How does a small protein hold on to a surface that is part exposed backbone, part hydrocarbon and part charge? That is the problem posed by this site on a putative quinol monooxygenase from Pseudooceanicola, where a strand carrying arginines runs beside helices that mix nonpolar and polar side chains.

The target sequence: MSGKAIVVKFSCTAEQIEEFVKTAIGHAAKVRTEEGCLRCDVLRPDDDPNSVYLYELFKSPEALKEHAAMPYMKDFGAAIQKMVESRHRVDVTLQN

The starting design, a 71-residue minibinder: DEVIIDVTDIGNYSATHLPADLRAPFNQFLFMLNDFMVDELTADIGPWRFTAAVEDTPDGKRARVRATRLD

Predicted structure:
């Protein structure tokens, strides 16, 4: 049994960061309804006011794949397209 | 009428160097390409048609993104 997660950093402009946070929170609420989702957290670094991290943990690689196919994924991509300056996603395997 | 964007890693990118009218559509396309977990994608976003295929390399998930104006 191996939990599968993604850790994603989004960097935004100062003008867009608060709208991005609200959008990400709404998206995370949808992700948390997935049977295979163990958590989906929206995190703000203490030292970087214009970045947001998403921590999304799924039960398995298969659950992550099912997440990738959800219809609201397209909605999120469209909603954030004007807010994001850069993005860094890391796929990770839970070790405990 | 055609822009080629070479992305070393679709999971780690910035669009700030692109023409202003391409930035947001490109961000959406890269999100879809990476987060839908597909090997290839064609999508029309705004006035642009994007196409790309993903190649796994030691440096990341590489893509050559072709963006063509529809108008």
């Amino acid at each position: 049994m191996s939990g599968k997660a993604i850790v994603v950093k989004f960097s935004c402009t100062a003008e867009q960061i608060e709208e991005f946070v609200k959008t990400a929170i709404g998206h995370a609420a949808k992700v948390r309804t997935e049977e295979g989702c163990l958590r989906c957290d929206v995190l703000r670094p203490d030292d970087d006011p214009n970045s947001v991290y998403l921590y999304e943990l799924f039960k398995s690689p298969e659950a992550l794949k099912e997440h990738a196919a959800m219809p609201y994924m397209k909605d999120f991509g469209a909603a954030i397209q004007k807010m994001v300056e850069s993005r860094h996603r890391v796929d990770v395997t839970l070790q405990n | 009428d055609e822009v080629i964007i070479d992305v070393t890693d679709i999971g780690n990118y910035s669009a700030t160097h692109l023409p202003a009218d391409l930035r947001a559509p490109f961000n959406q396309f890269l999100f879809m390409l990476n987060d839908f977990m597909v090997d290839e994608l064609t999508a029309d976003i705004g006035p642009w048609r994007f196409t790309a295929a993903v190649e796994d390399t030691p440096d990341g998930k590489r893509a050559r993104v072709r963006a063509t104006r529809l108008d």

All structures here are computed, and every verdict on binding comes from a prediction about the interface, with nothing measured.

At the outset, binder residues G11 to T16 lie along the target strand, pairing backbone to backbone with its R89, R87 and E85. The binder's first helix, from A24 to F36, rests mainly against the target's helical surface. Each variant is compared with the parent sequence, meaning the best design so far.

Q: What does S14V do to predicted binding?

A: It impairs it severely. S14, in the binder's second strand, hydrogen-bonds to the backbone of target E85 and rests against S86. With valine, no reliable bound arrangement emerges. Valine has no hydroxyl and adds a branch, so the missing bond is a plausible cause, though crowding could contribute.

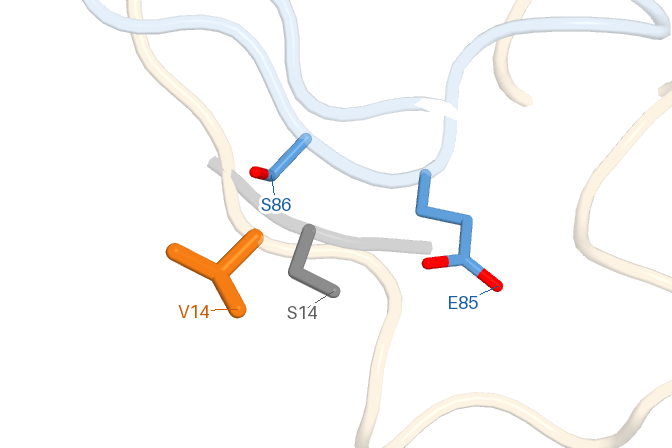
S14V beside target E85 and S86, with the old side chain in gray, the new one in orange and target residues in blue. Dashes in these pictures mark polar contacts in a single prediction; the description keeps to bonds found in a majority of the models.

Q: Does Q28T give the target a stronger predicted partner?

A: No, a far weaker one. From the binder's helix, Q28 lies across target G77, A78 and Q81 and hydrogen-bonds to Q81. The threonine variant cannot be placed with confidence. A short, beta-branched side chain probably fails to span that surface, and it also suits a helix less well.

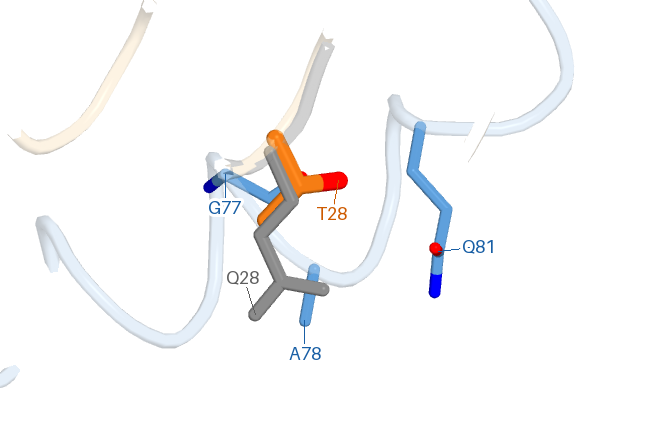
Q28T with target G77, A78 and Q81.

Q: Is D35W expected to keep, gain or lose binding?

A: It is expected to lose a great deal. D35, late in the binder's helix, forms salt bridges with target R87 and R89. Tryptophan puts a large neutral ring where a carboxylate meets positive charge, and the pose becomes uncertain. Lost charge, added bulk or both may be responsible.

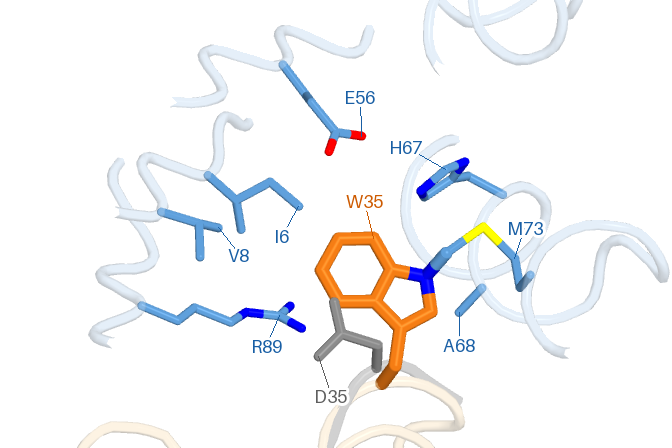
D35W among target residues including H67, A68, M73 and R89.

Q: Should A15S go into a round of affinity maturation?

A: Yes, it is predicted to boost binding, and it joins the parent sequence. This binder loop residue makes the same backbone hydrogen bond with target E85 before and after, so the contacts do not explain the gain. A small polar side chain may simply suit the loop.

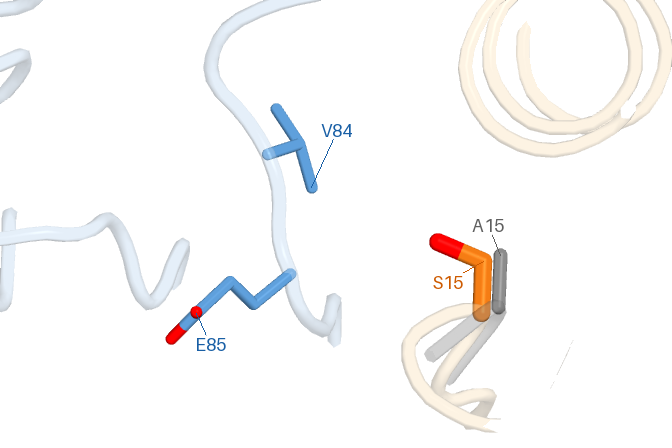
A15S next to target V84 and E85.

Q: Is T51E modelled to bind more tightly or more loosely than the parent sequence?

A: Neither; it is modelled to bind about as well, and is not kept. Position 51, in the binder's fourth strand, makes no lasting contact with the target as threonine or glutamate, so the new charge presumably goes unfelt.

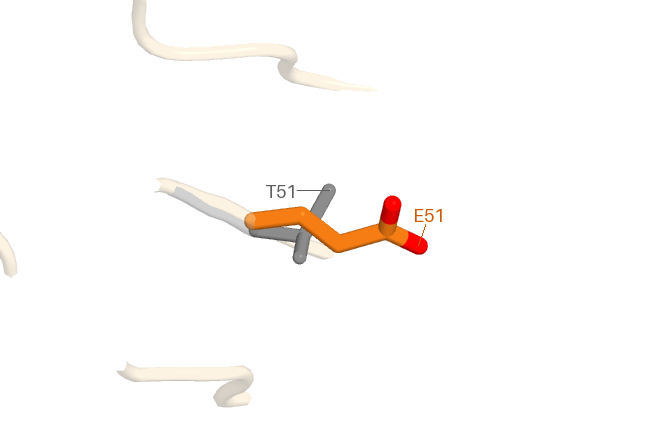
T51E, with no target residue near enough to draw.

Q: Is S14A predicted to bind more strongly?

A: No, far more weakly. The binder loses its side-chain hydrogen bond to the backbone of target E85, and alanine only grazes E85 and S86. A new contact between binder F31 and target I80 does not compensate. Since small alanine fares poorly just as valine does, the missing hydroxyl is a likelier explanation than crowding.

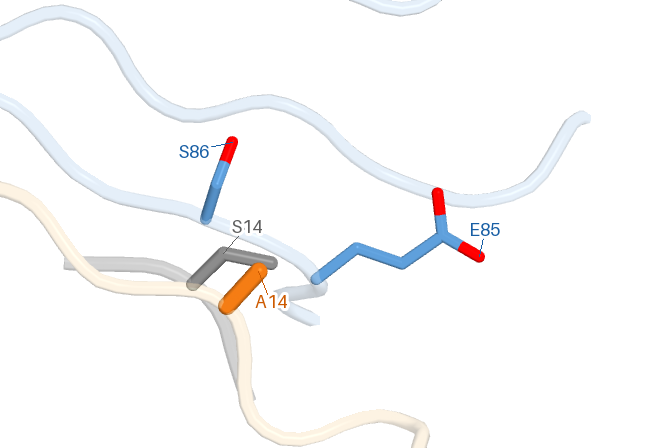
S14A beside target E85 and S86.

Q: How does Y13E affect computed binding?

A: It impairs it greatly. Y13, in the binder's second strand, pairs with the backbone of target R87 and lies against that residue. Glutamate might seem a natural partner for arginine, yet no dependable pose results. Tyrosine's broad ring and its preference for strands may matter more than an opposite charge.

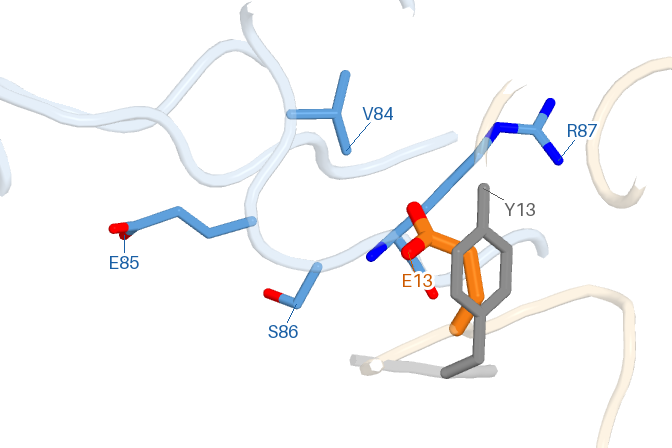
Y13E laid onto the earlier design's pose, with target V84, E85, S86 and R87.

Q: Would G11S make the binder a stronger partner in the prediction?

A: Yes, a stronger one, and the parent sequence now carries G11S+A15S. This binder loop position keeps its backbone hydrogen bond to target R89, and serine also nestles against that arginine. The added contact may explain the gain, as may a less flexible loop.

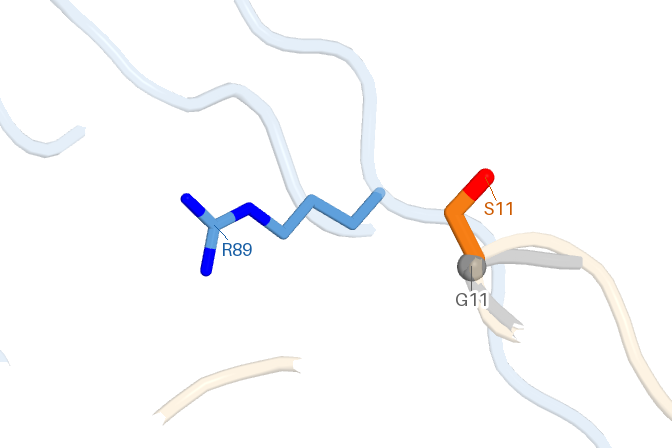
G11S next to target R89.

Q: Should we expect M37F to keep, gain or lose binding?

A: We should expect a loss. M37, in the loop after the binder's helix, touches target L64 and A68. Phenylalanine touches both and reaches K65 too, but touching more need not mean fitting better. Flexible methionine may follow this surface more comfortably than a rigid ring.

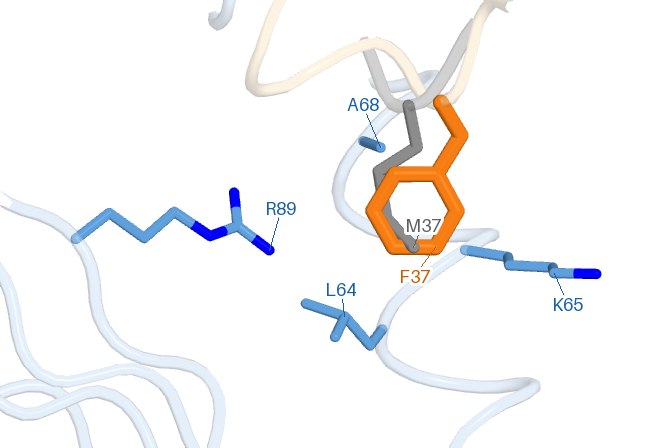
M37F with target L64, K65, A68 and R89.

Q: Does Q28L belong in a round of affinity maturation?

A: It is optional, since predicted binding seems unaffected, and the parent sequence keeps glutamine. Leucine still covers target G77, A78 and Q81 without the hydrogen bond, while binder M32 picks up target K74. Set beside Q28T, this suggests that reach and helix compatibility count for more here than the bond.

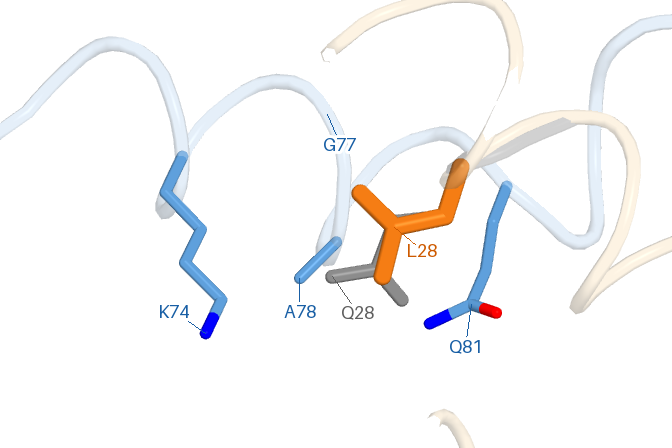
Q28L with target K74, G77, A78 and Q81.

Q: Does A43L tighten or loosen the predicted hold on the target?

A: It loosens it. Position 43, in the binder's third strand, has no persistent target contact with either side chain. Elsewhere, binder M32 meets target K74, and binder S11 stops packing against R89. The effect looks indirect, perhaps a shift in the fold to accommodate leucine.

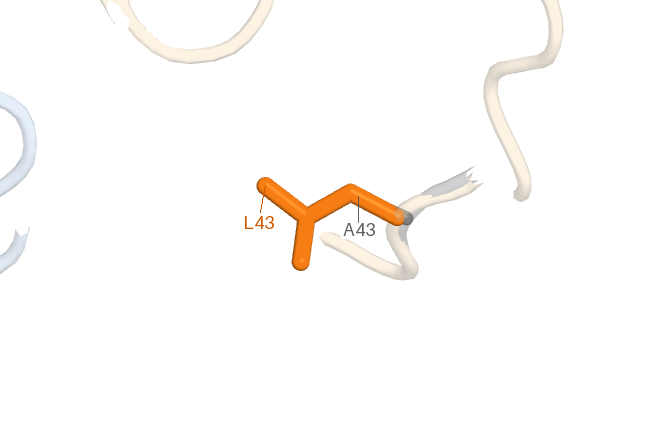
A43L, with no target residue close enough to show.

Q: Is stronger binding predicted for M32L?

A: No, it appears weaker. In the binder's helix, M32 has no steady partner, whereas leucine leans on target K74. Binder Q28 then trades its hydrogen bond to target Q81 for bonds to the K74 and A78 backbones, while binder S11 and F36 lose their packing against R89 and M73, respectively. The rearrangement seems to cost more than it brings.

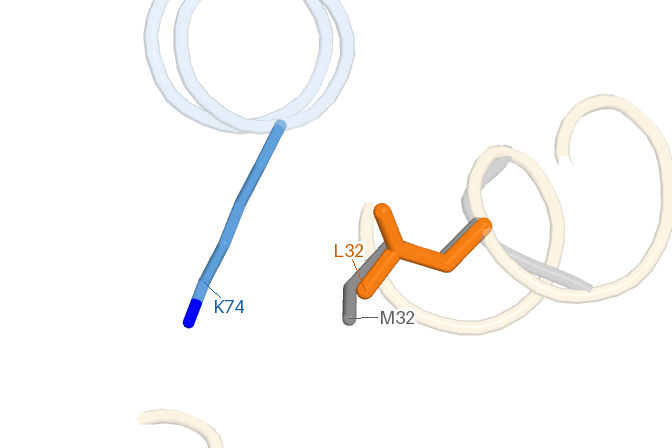
M32L beside target K74.

Q: What happens to modelled binding with P25Y?

A: It is impaired. Proline and tyrosine alike only brush target Q81 from early in the binder's helix. Binder M37 gains target K65, but packing is lost between binder S11 and target R89, and between binder Q28 and target Q81. Proline may help set the geometry at the start of the helix.

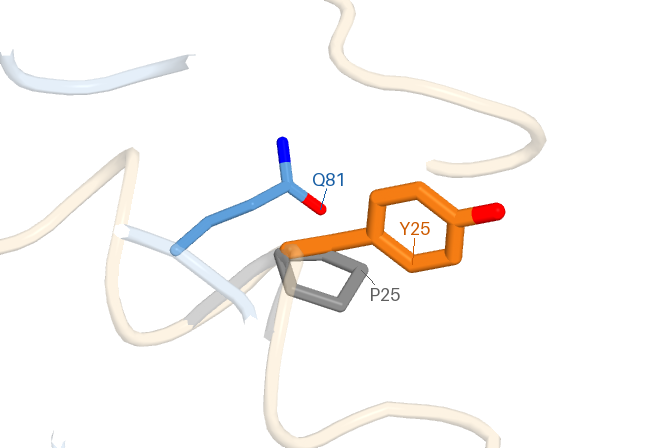
P25Y near target Q81.

Q: Does N12H offer the target a stronger predicted partner?

A: No, an equivalent one, so asparagine stays. Either side chain, projecting from the binder's second strand, rests against target H88. Both are polar and end in a flat group, which may be why they serve equally.

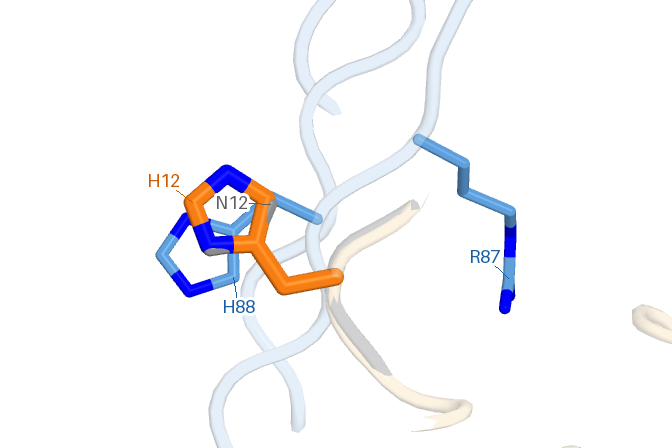
N12H with target R87 and H88.

Q: Is S11W predicted to keep, gain or lose binding?

A: It is likely to lose binding. Tryptophan in this binder loop retains the backbone bond and packing with target R89 and extends to D91. Binder N34 also gains a backbone hydrogen bond to target R89, and binder D35 touches M73. These additions do not explain the decline; perhaps so large a ring strains the loop.

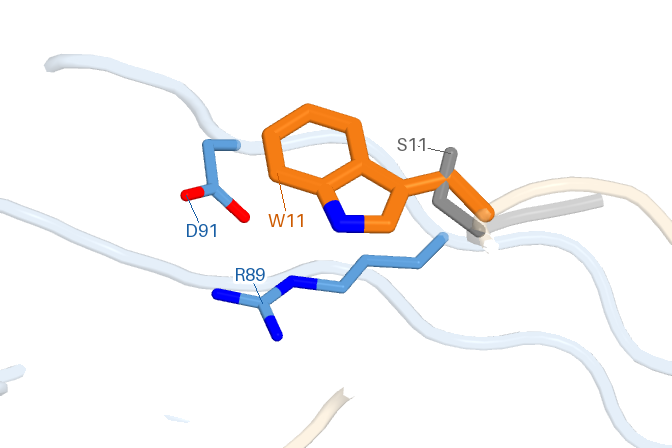
S11W with target R89 and D91.

Q: Should F36W be taken into affinity maturation?

A: No, it seems to undermine predicted binding. F36, at the end of the binder's helix, sits against target M73 and K74. Tryptophan keeps only K74, and a new hydrogen bond from binder N34 to target R87 does not make up the difference. Losing the nonpolar contact with methionine is a likely cause.

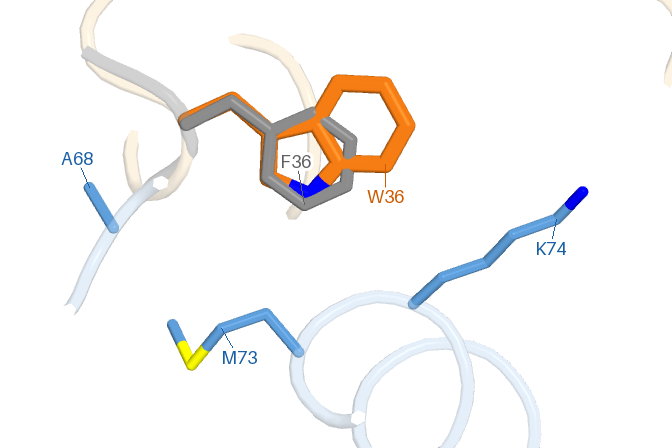
F36W with target A68, M73 and K74.

Q: Is P25M computed to bind more tightly or more loosely than the parent sequence?

A: Much more loosely. Proline's glancing touch on target Q81 disappears, binder S11 no longer packs against R89, and binder Q28 loses its hydrogen bond to Q81, although binder M37 gains target K65. As with tyrosine, the changes spread well beyond position 25, which suggests that proline has a structural role.

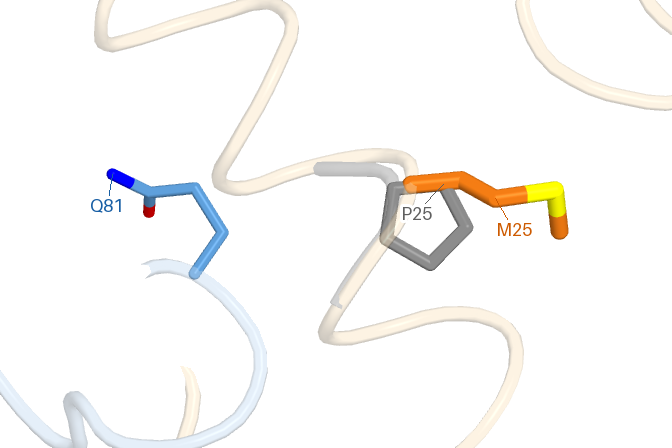
P25M near target Q81.

Q: Is A24G predicted to bind the target more strongly?

A: No, it appears comparable, and alanine is retained. A24, near the start of the binder's helix, sits against target Q81 and K82, which glycine scarcely reaches. That methyl contact apparently contributes little.

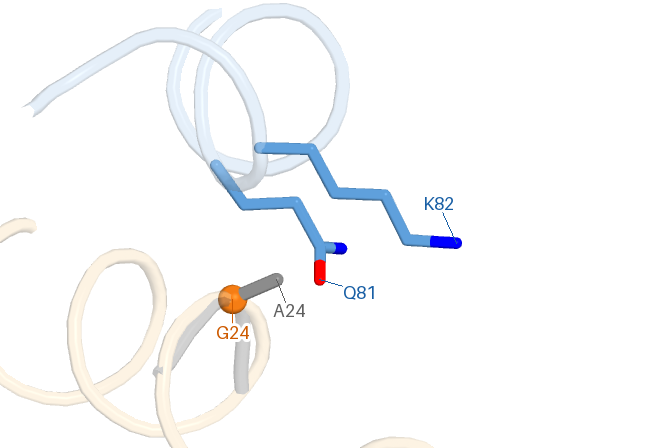
A24G beside target Q81 and K82.

The best design overall is G11S+A15S, predicted to bind far better than the starting design and with a confidently modelled interface.

Its sequence: DEVIIDVTDISNYSSTHLPADLRAPFNQFLFMLNDFMVDELTADIGPWRFTAAVEDTPDGKRARVRATRLD

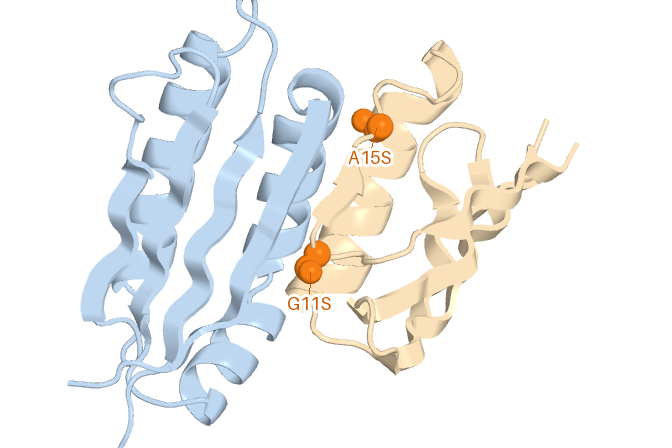
The whole final complex, with the target in pale blue, the binder in pale orange and the side chains changed by G11S+A15S as orange spheres.

So what does this target want from a binder? The predictions favor backbone pairing with target E85, R87 and R89, supported by particular side chains on the binder: serine at 14 to bond to the E85 backbone, tyrosine at 13 against R87, and small serines at 11 and 15. Along the binder's helix, they favor aspartate at 35 facing the arginines, glutamine or leucine at 28, and phenylalanine at 36 against target M73, followed by flexible methionine at 37. Binder N27, bonded to the target backbone at Q81 and V84, and binder F31, lying against target M73 and F76, also sit in the interface, though no variant tests them.

The predictions tolerate the mutations tried at binder positions 12, 24 and 51. They argue against removing the hydroxyl at 14, placing glutamate at 13 or threonine at 28, replacing P25, introducing leucine at 32 or 43, and putting bulkier aromatic side chains at 11, 35, 36 or 37, even where these touch more of the target.